The target was aryl-sulfate sulfotransferase from Pseudomonadota, possibly a single domain of it.

Target sequence: MCEYFVKADPIQYEQRTRTVRIRGALTSIRLENMAWDILAEMAEEENCTTNHLIGKFHDEILAHRGEVPNFASFLRVTCMRYLRRKLIAAERAVPNAQPLASEARPPRIAAVGGRS

Starting nanobody, numbered sequentially along the chain: QVQLVESGGGLVQAGDSLRLSCAASGRTSSILRVAWFRQAPGKEREFVAAISWNFGRTYYADSVRGRFTISKDNAKNTVNLRMNSLKSEDTAIYYCAAQPSGSIGRSRDPETYAYWGQGTQVTVSS

The two are predicted to dock like this:
Amino acid sequence: MCEYFVKADPIQYEQRTRTVRIRGALTSIRLENMAWDILAEMAEEENCTTNHLIGKFHDEILAHRGEVPNFASFLRVTCMRYLRRKLIAAERAVPNAQPLASEARPPRIAAVGGRS
Amino acid sequence: QVQLVESGGGLVQAGDSLRLSCAASGRTSSILRVAWFRQAPGKEREFVAAISWNFGRTYYADSVRGRFTISKDNAKNTVNLRMNSLKSEDTAIYYCAAQPSGSIGRSRDPETYAYWGQGTQVTVSS
Repeated sequence: MCEYFVKADPIQYEQRTRTVRIRGALTSIRLENMAWDILAEMAEEENCTTNHLIGKFHDEILAHRGEVPNFASFLRVTCMRYLRRKLIAAERAVPNAQPLASEARPPRIAAVGGRS
Repeated sequence: QVQLVESGGGLVQAGDSLRLSCAASGRTSSILRVAWFRQAPGKEREFVAAISWNFGRTYYADSVRGRFTISKDNAKNTVNLRMNSLKSEDTAIYYCAAQPSGSIGRSRDPETYAYWGQGTQVTVSS
């Protein structure tokens, strides 16, 4: 068992319910504190409040899909996708980064006649 | 709970550098952000810089961007503020504050910070 993951402070995965106004209606959303923290980071990046960010997500889903089922699950997955995007961006920003694929081709000059 | 202790303040001349430290103890895994705020005599408390405890994202007031650097020493649970190119306008009491996990407040909003240190004086003379 990995000690790092098992020793996580329970406050990180405790759920907290918050009320958000969406299209004039008060909506209760229950998420883990870590998910709330990631949403707060995303909102800071967008120069808005967490409530505003959540409302914008809701309105966009409603506009595109006609309904908003399983919104808390959407928000959790969105947090994971946000972190994954940041990881990818950080890897691309590393100077002199090696190619990601272990099958990186020989330099094109040396292999010019062999591959596309 | 979380306790915060500032150190590193003092008297310096304009153009000098100074490093402030904020040691966090207690339930530090419950911290979302640590920030520095400052208050000059007769002025309102103003945001200086913040760092996300677990994500490492940094935030700066426009007045200090490019001159100040906030960082975290994970081994010591310490947040540092390196202040370069100090100006007389930087003279203030500097406060370390912690924003709890689960907060939906912004990094620069002092009302969302639940834990505060007692402050350390920074004085920049001409």

All structures and outcomes here were computed, and none was measured in an experiment.

The first mutant combined Arg33His in CDR1 with Gly102Gln and Arg106Ala in CDR3. Arg33 had formed a salt bridge with target Glu41, the Gly102 backbone had hydrogen-bonded to target Arg18 and Asp37, and Arg106 had paired with target Glu44. Together, the replacements were predicted to strongly disfavor complex formation, so the starting design remained the reference. No reliable binding mode emerged, and the blame could not be apportioned.

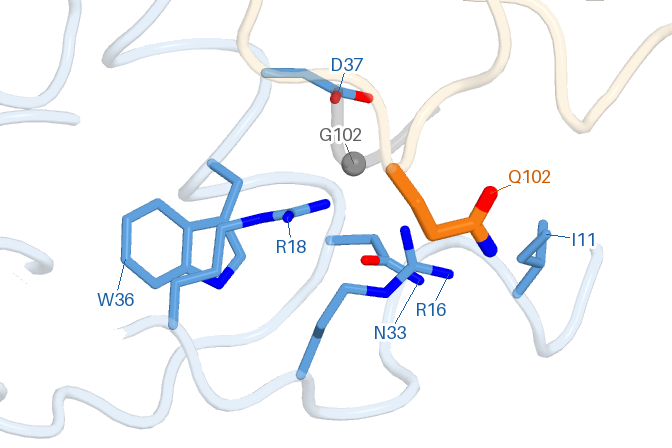
Gly102Gln laid onto the reference pose near target Arg18, Asn33 and Asp37, with the old residue gray, the new one orange and target residues blue. Dashes in these pictures mark polar contacts in a single prediction; the description keeps to bonds found in a majority of the models.

Ser103Thr altered a CDR3 residue that only grazed target Arg18, Trp36, Asp37 and Ala40. It seemed to leave predicted affinity intact and was not kept. Threonine was similarly peripheral, so its extra methyl group probably had little to do.

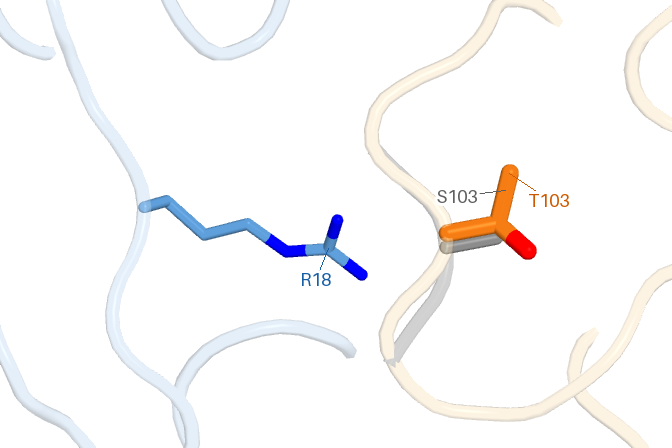
Ser103Thr beside target Arg18.

Ser101Leu, also in CDR3, removed a hydrogen bond to Asp37 on a target helix. The substitution reduced predicted affinity for the target and was discarded. The complex could not be modelled with confidence; leucine has no hydroxyl to offer the carboxylate and may also have been too large.

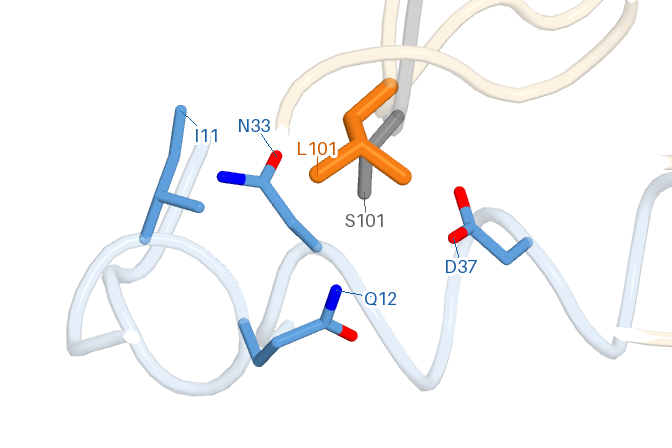
Ser101Leu with target Ile11, Gln12, Asn33 and Asp37.

Arg33Met replaced the arginine that paired with target Glu41, hydrogen-bonded to the backbone of Ala40 and lay against Glu44. In the model it disfavored complex formation, and Arg33 stayed. The binder's placement became uncertain, plausibly because methionine supplies no hydrogen-bond donor to this acidic surface.

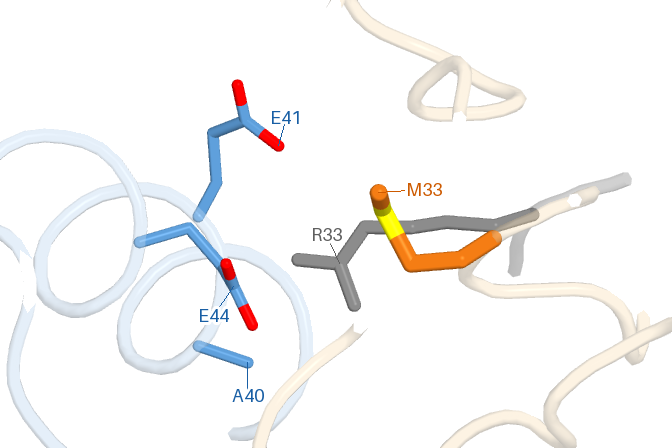
Arg33Met with target Ala40, Glu41 and Glu44.

Arg106Trp exchanged a side chain that bridged to target Glu44 and touched Asn47. It seemed to preserve modelled affinity, leaving the reference unchanged. Tryptophan rested against Cys48 and Thr49 in a target loop, while binder Arg33 switched from Glu41 to Glu44 and Arg57 reached Glu41. These new contacts may have offset the lost charge pair.

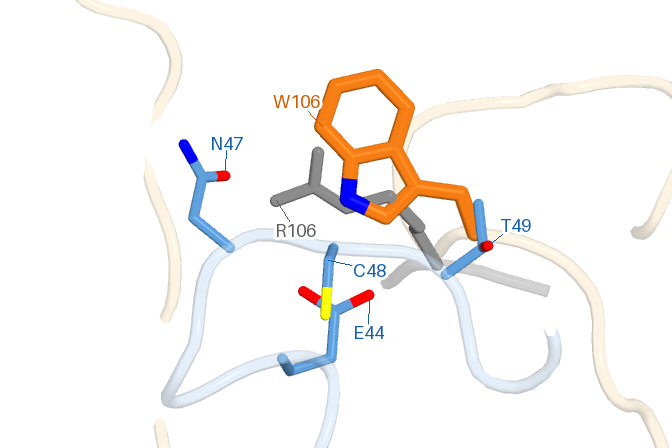
Arg106Trp with target Glu44, Asn47, Cys48 and Thr49.

Ser52Leu and Tyr59Phe in CDR2 came together with Ser101Ile. The first two positions had hydrogen-bonded to target Glu41, and the third to Asp37. The combination sharply reduced predicted affinity and was dropped. No dependable pose was found. Stripping these hydroxyls from an acidic helix was a plausible cause, though no single replacement was isolated.

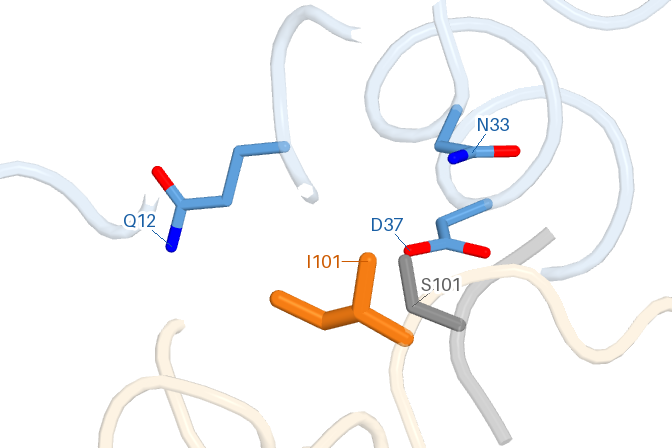
Ser101Ile with target Gln12, Asn33 and Asp37.

Ser52Glu alone changed the serine that hydrogen-bonded to target Glu41. It was predicted to disfavor complex formation and was rejected. The new carboxylate sat against Glu41, which also lost its bonds to binder Arg33 and Tyr59. Repulsion between like charges probably disrupted the surrounding network.

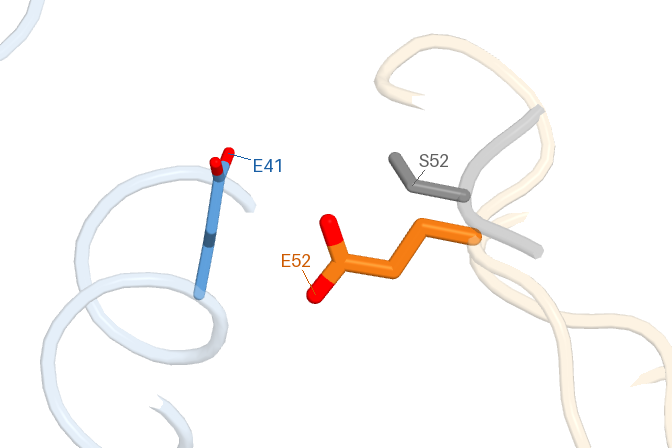
Ser52Glu beside target Glu41.

Arg27Val, Phe55Trp and Tyr59Arg spanned CDR1 and CDR2. Arg27 had paired with target Asp9 and touched Ile11, while Phe55 had leaned on Glu41 and Tyr59 had hydrogen-bonded to it. The set seemed to leave computed affinity intact and was not adopted. In a shifted pose, Val27 hardly reached Asp9, Trp55 met Glu41 and Leu83, and Arg59 bonded to Glu44 and Asn47. Binder Arg106 lost its bridge to Glu44, and gains and losses may have cancelled.

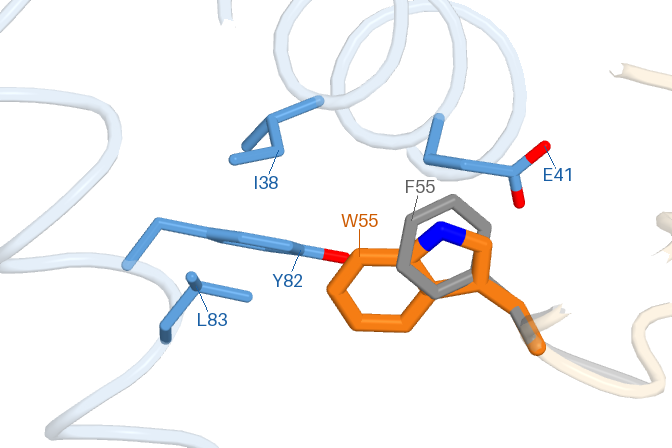
Phe55Trp with target Ile38, Glu41, Tyr82 and Leu83, the old binder laid onto the new pose.

Arg33His was next made alone, at the arginine contacting target Ala40, Glu41 and Glu44. The substitution was neutral with respect to predicted affinity, and the reference stood. Histidine hydrogen-bonded to Glu41, although the salt bridge from binder Arg106 disappeared. The contrast with methionine suggested that position 33 needed a polar partner for Glu41 more than a full charge.

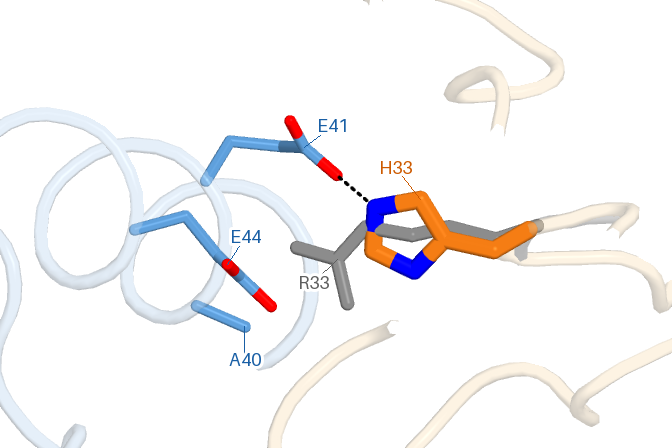
Arg33His with target Ala40, Glu41 and Glu44.

Arg57Lys changed a CDR2 residue lying near the like-charged target Lys86. It likely left complex formation unaffected in the model and was set aside. Lysine only brushed Glu41, and binder Tyr59 and Arg106 lost their bonds to Glu41 and Glu44, respectively. The contacts did not explain why those losses cost so little.

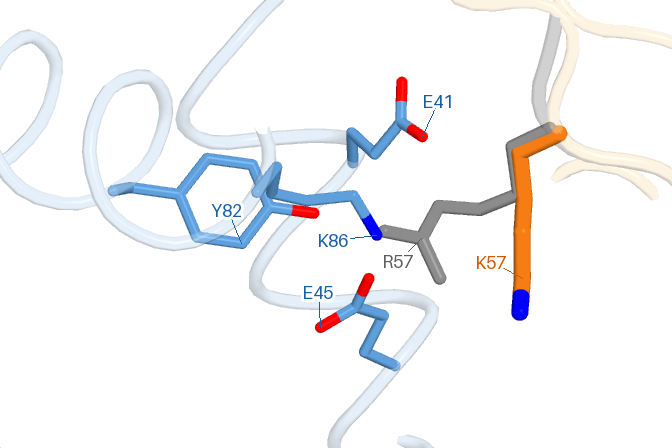
Arg57Lys with target Glu41, Glu45, Tyr82 and Lys86.

Ser52Ala deleted the hydroxyl that bonded to target Glu41. It seemed to leave predicted affinity intact and was not retained. Alanine made scant contact with Glu41, and binder Ile104 lost touch with target Arg18. The serine's hydrogen bond thus looked dispensable, suggesting that glutamate had done harm through its charge or size.

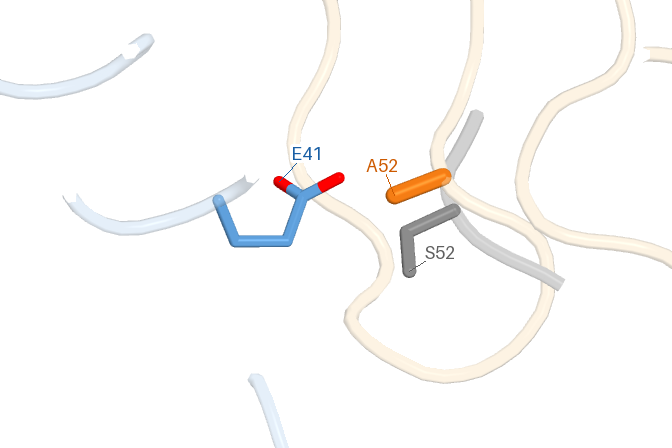
Ser52Ala beside target Glu41.

Ser52Tyr, Tyr59Arg and Ser101Leu together replaced the hydroxyl-bearing partners of target Glu41 and Asp37. These substitutions greatly reduced computed affinity and were discarded. The model could not settle on a binding mode. Leu101 had already been unfavorable alone, and a bulky ring at position 52 may have added crowding.

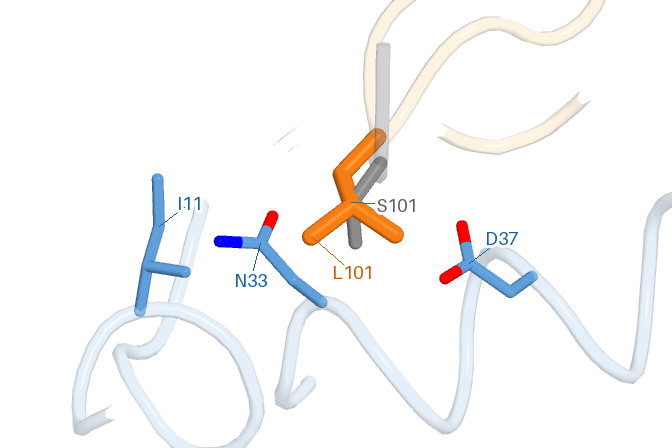
Ser101Leu with target Ile11, Asn33 and Asp37.

Ser101Thr returned to the CDR3 serine that hydrogen-bonded to target Asp37. It was predicted to favor complex formation, and this mutant became the reference. Threonine kept that bond and gained contact with target Ile11 and Asn33, although binder Arg33 released the Ala40 backbone. Unlike leucine or isoleucine, it added a little bulk while keeping the hydroxyl, which probably explained the gain.

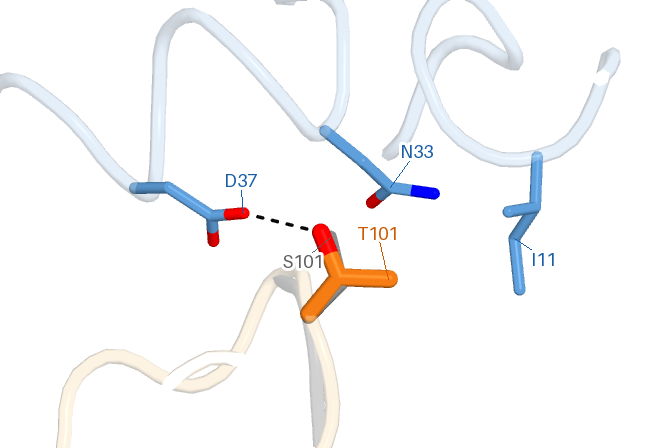
Ser101Thr with target Ile11, Asn33 and Asp37.

Ser29Ala in CDR1 was then combined with Ser107Pro and Pro110Glu in CDR3. Ser29 had hydrogen-bonded to target Asp9 and Ser107 to Glu44, while Pro110 had no persistent target contact. The trio seemed to enhance predicted affinity, and all three joined Thr101 in the reference. Ala29 and Pro107 nestled against Asp9 and Glu44 without those hydrogen bonds, binder Arg27 gained packing against Asp9, and Glu110 made no lasting contact. Proline may have stiffened the loop, but no replacement could be credited individually.

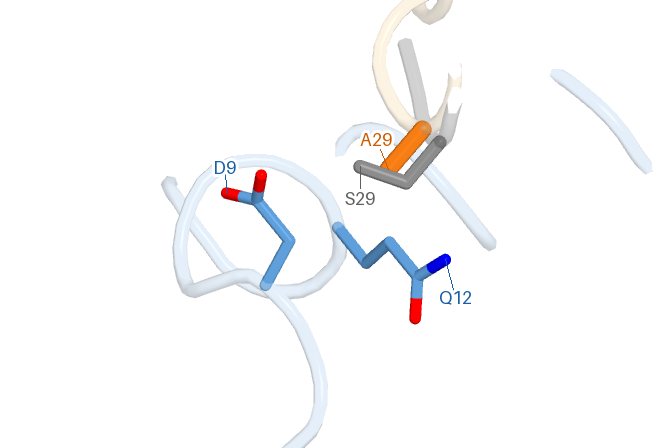
Ser29Ala with target Asp9 and Gln12.

Ile104Thr altered a CDR3 residue that lay against target Trp36 and Thr50. The substitution enhanced predicted affinity for the target and was carried into the reference. Threonine held both contacts and also reached target Arg18, while binder Arg57 met Glu44. A smaller, more polar side chain that was still β-branched may have suited this partly polar patch.

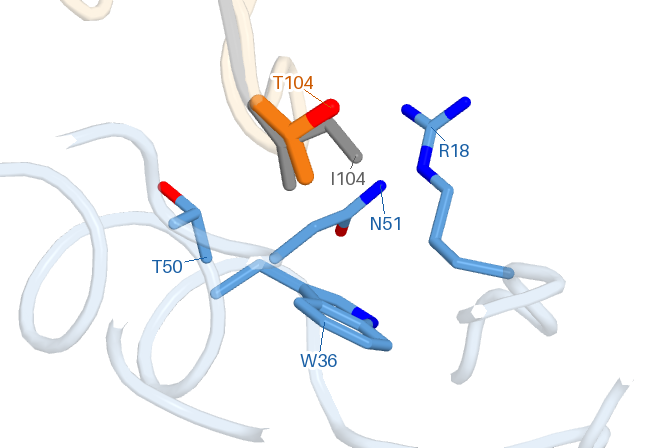
Ile104Thr with target Arg18, Trp36, Thr50 and Asn51.

Gly102Glu added a side chain where the binder backbone hydrogen-bonded to target Arg18 and Asp37. In the model it strongly disfavored complex formation, so glycine stayed. No credible pose remained. The mutant containing Gln102 had also fared badly, consistent with too little room or a backbone shape that needs glycine, and glutamate might additionally have repelled Asp37.

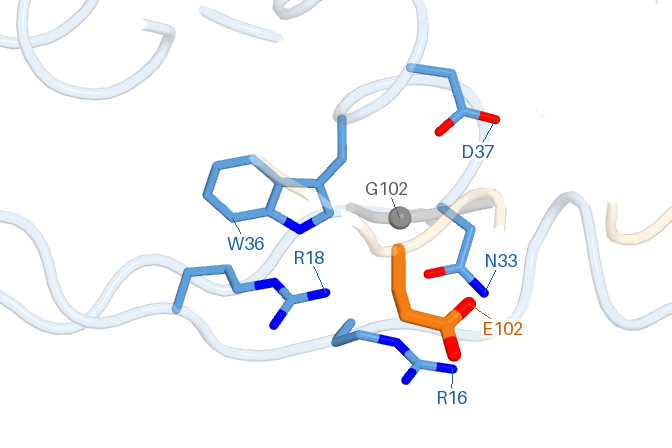
Gly102Glu laid onto the reference pose near target Arg16, Arg18, Asn33, Trp36 and Asp37.

Arg106Met replaced an arginine that now paired with target Glu44, hydrogen-bonded to Asn47 and touched Cys48. It seemed to diminish predicted affinity and was rejected. Methionine met only Thr49. Binder Tyr59 lost its bond to Glu41 and Thr104 its contact with Arg18, while Arg57 neared target Lys86; Arg33 and Arg57 formed new salt bridges to Glu44 and Glu41. Since tryptophan had been tolerated in the starting design, lost charge was probably not the whole explanation, and methionine's sparser contacts or the changed background may have mattered.

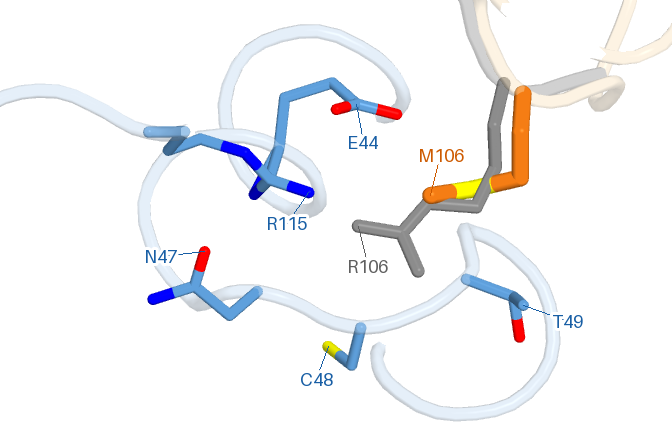
Arg106Met with target Glu44, Asn47, Cys48, Thr49 and Arg115.

The best design carried Ser29Ala, Ser101Thr, Ile104Thr, Ser107Pro and Pro110Glu. It had a confidently modelled interface and was predicted to bind far better than the starting nanobody.

Final sequence: QVQLVESGGGLVQAGDSLRLSCAASGRTASILRVAWFRQAPGKEREFVAAISWNFGRTYYADSVRGRFTISKDNAKNTVNLRMNSLKSEDTAIYYCAAQPTGSTGRPRDEETYAYWGQGTQVTVSS

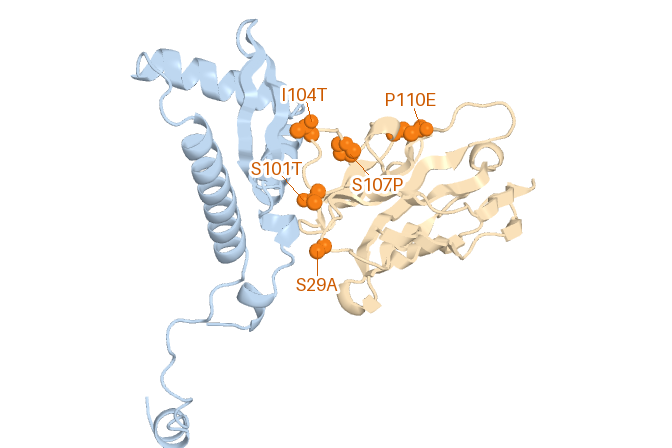
The whole final complex, with the target pale blue, the binder pale orange and side chains that differ from the start as orange spheres.

Overall, the predictions favored a binder that met the target's acidic helix, at Asp37, Glu41, Glu44 and Glu45, with hydrogen-bond donors and positive charges. Binder position 33 suited arginine or histidine, joined at Glu41 by Phe55 and Tyr59. Arg106 paired with Glu44 and Arg57 with Glu45, while Arg27 engaged Asp9 outside the helix. Position 52 accepted small, uncharged serine or alanine.

In CDR3, the predictions favored compact residues: threonine at 101 to bond with target Asp37 and touch Ile11 and Asn33, glycine at 102 for backbone bonds to Arg18 and Asp37, and threonine at 104 against Arg18, Trp36 and Thr50. Ala29, Pro107 and Glu110 were supported only as a group. The predictions argued against glutamate at 52, long side chains at 102, large hydrophobic residues at 101 and methionine at 33 or 106.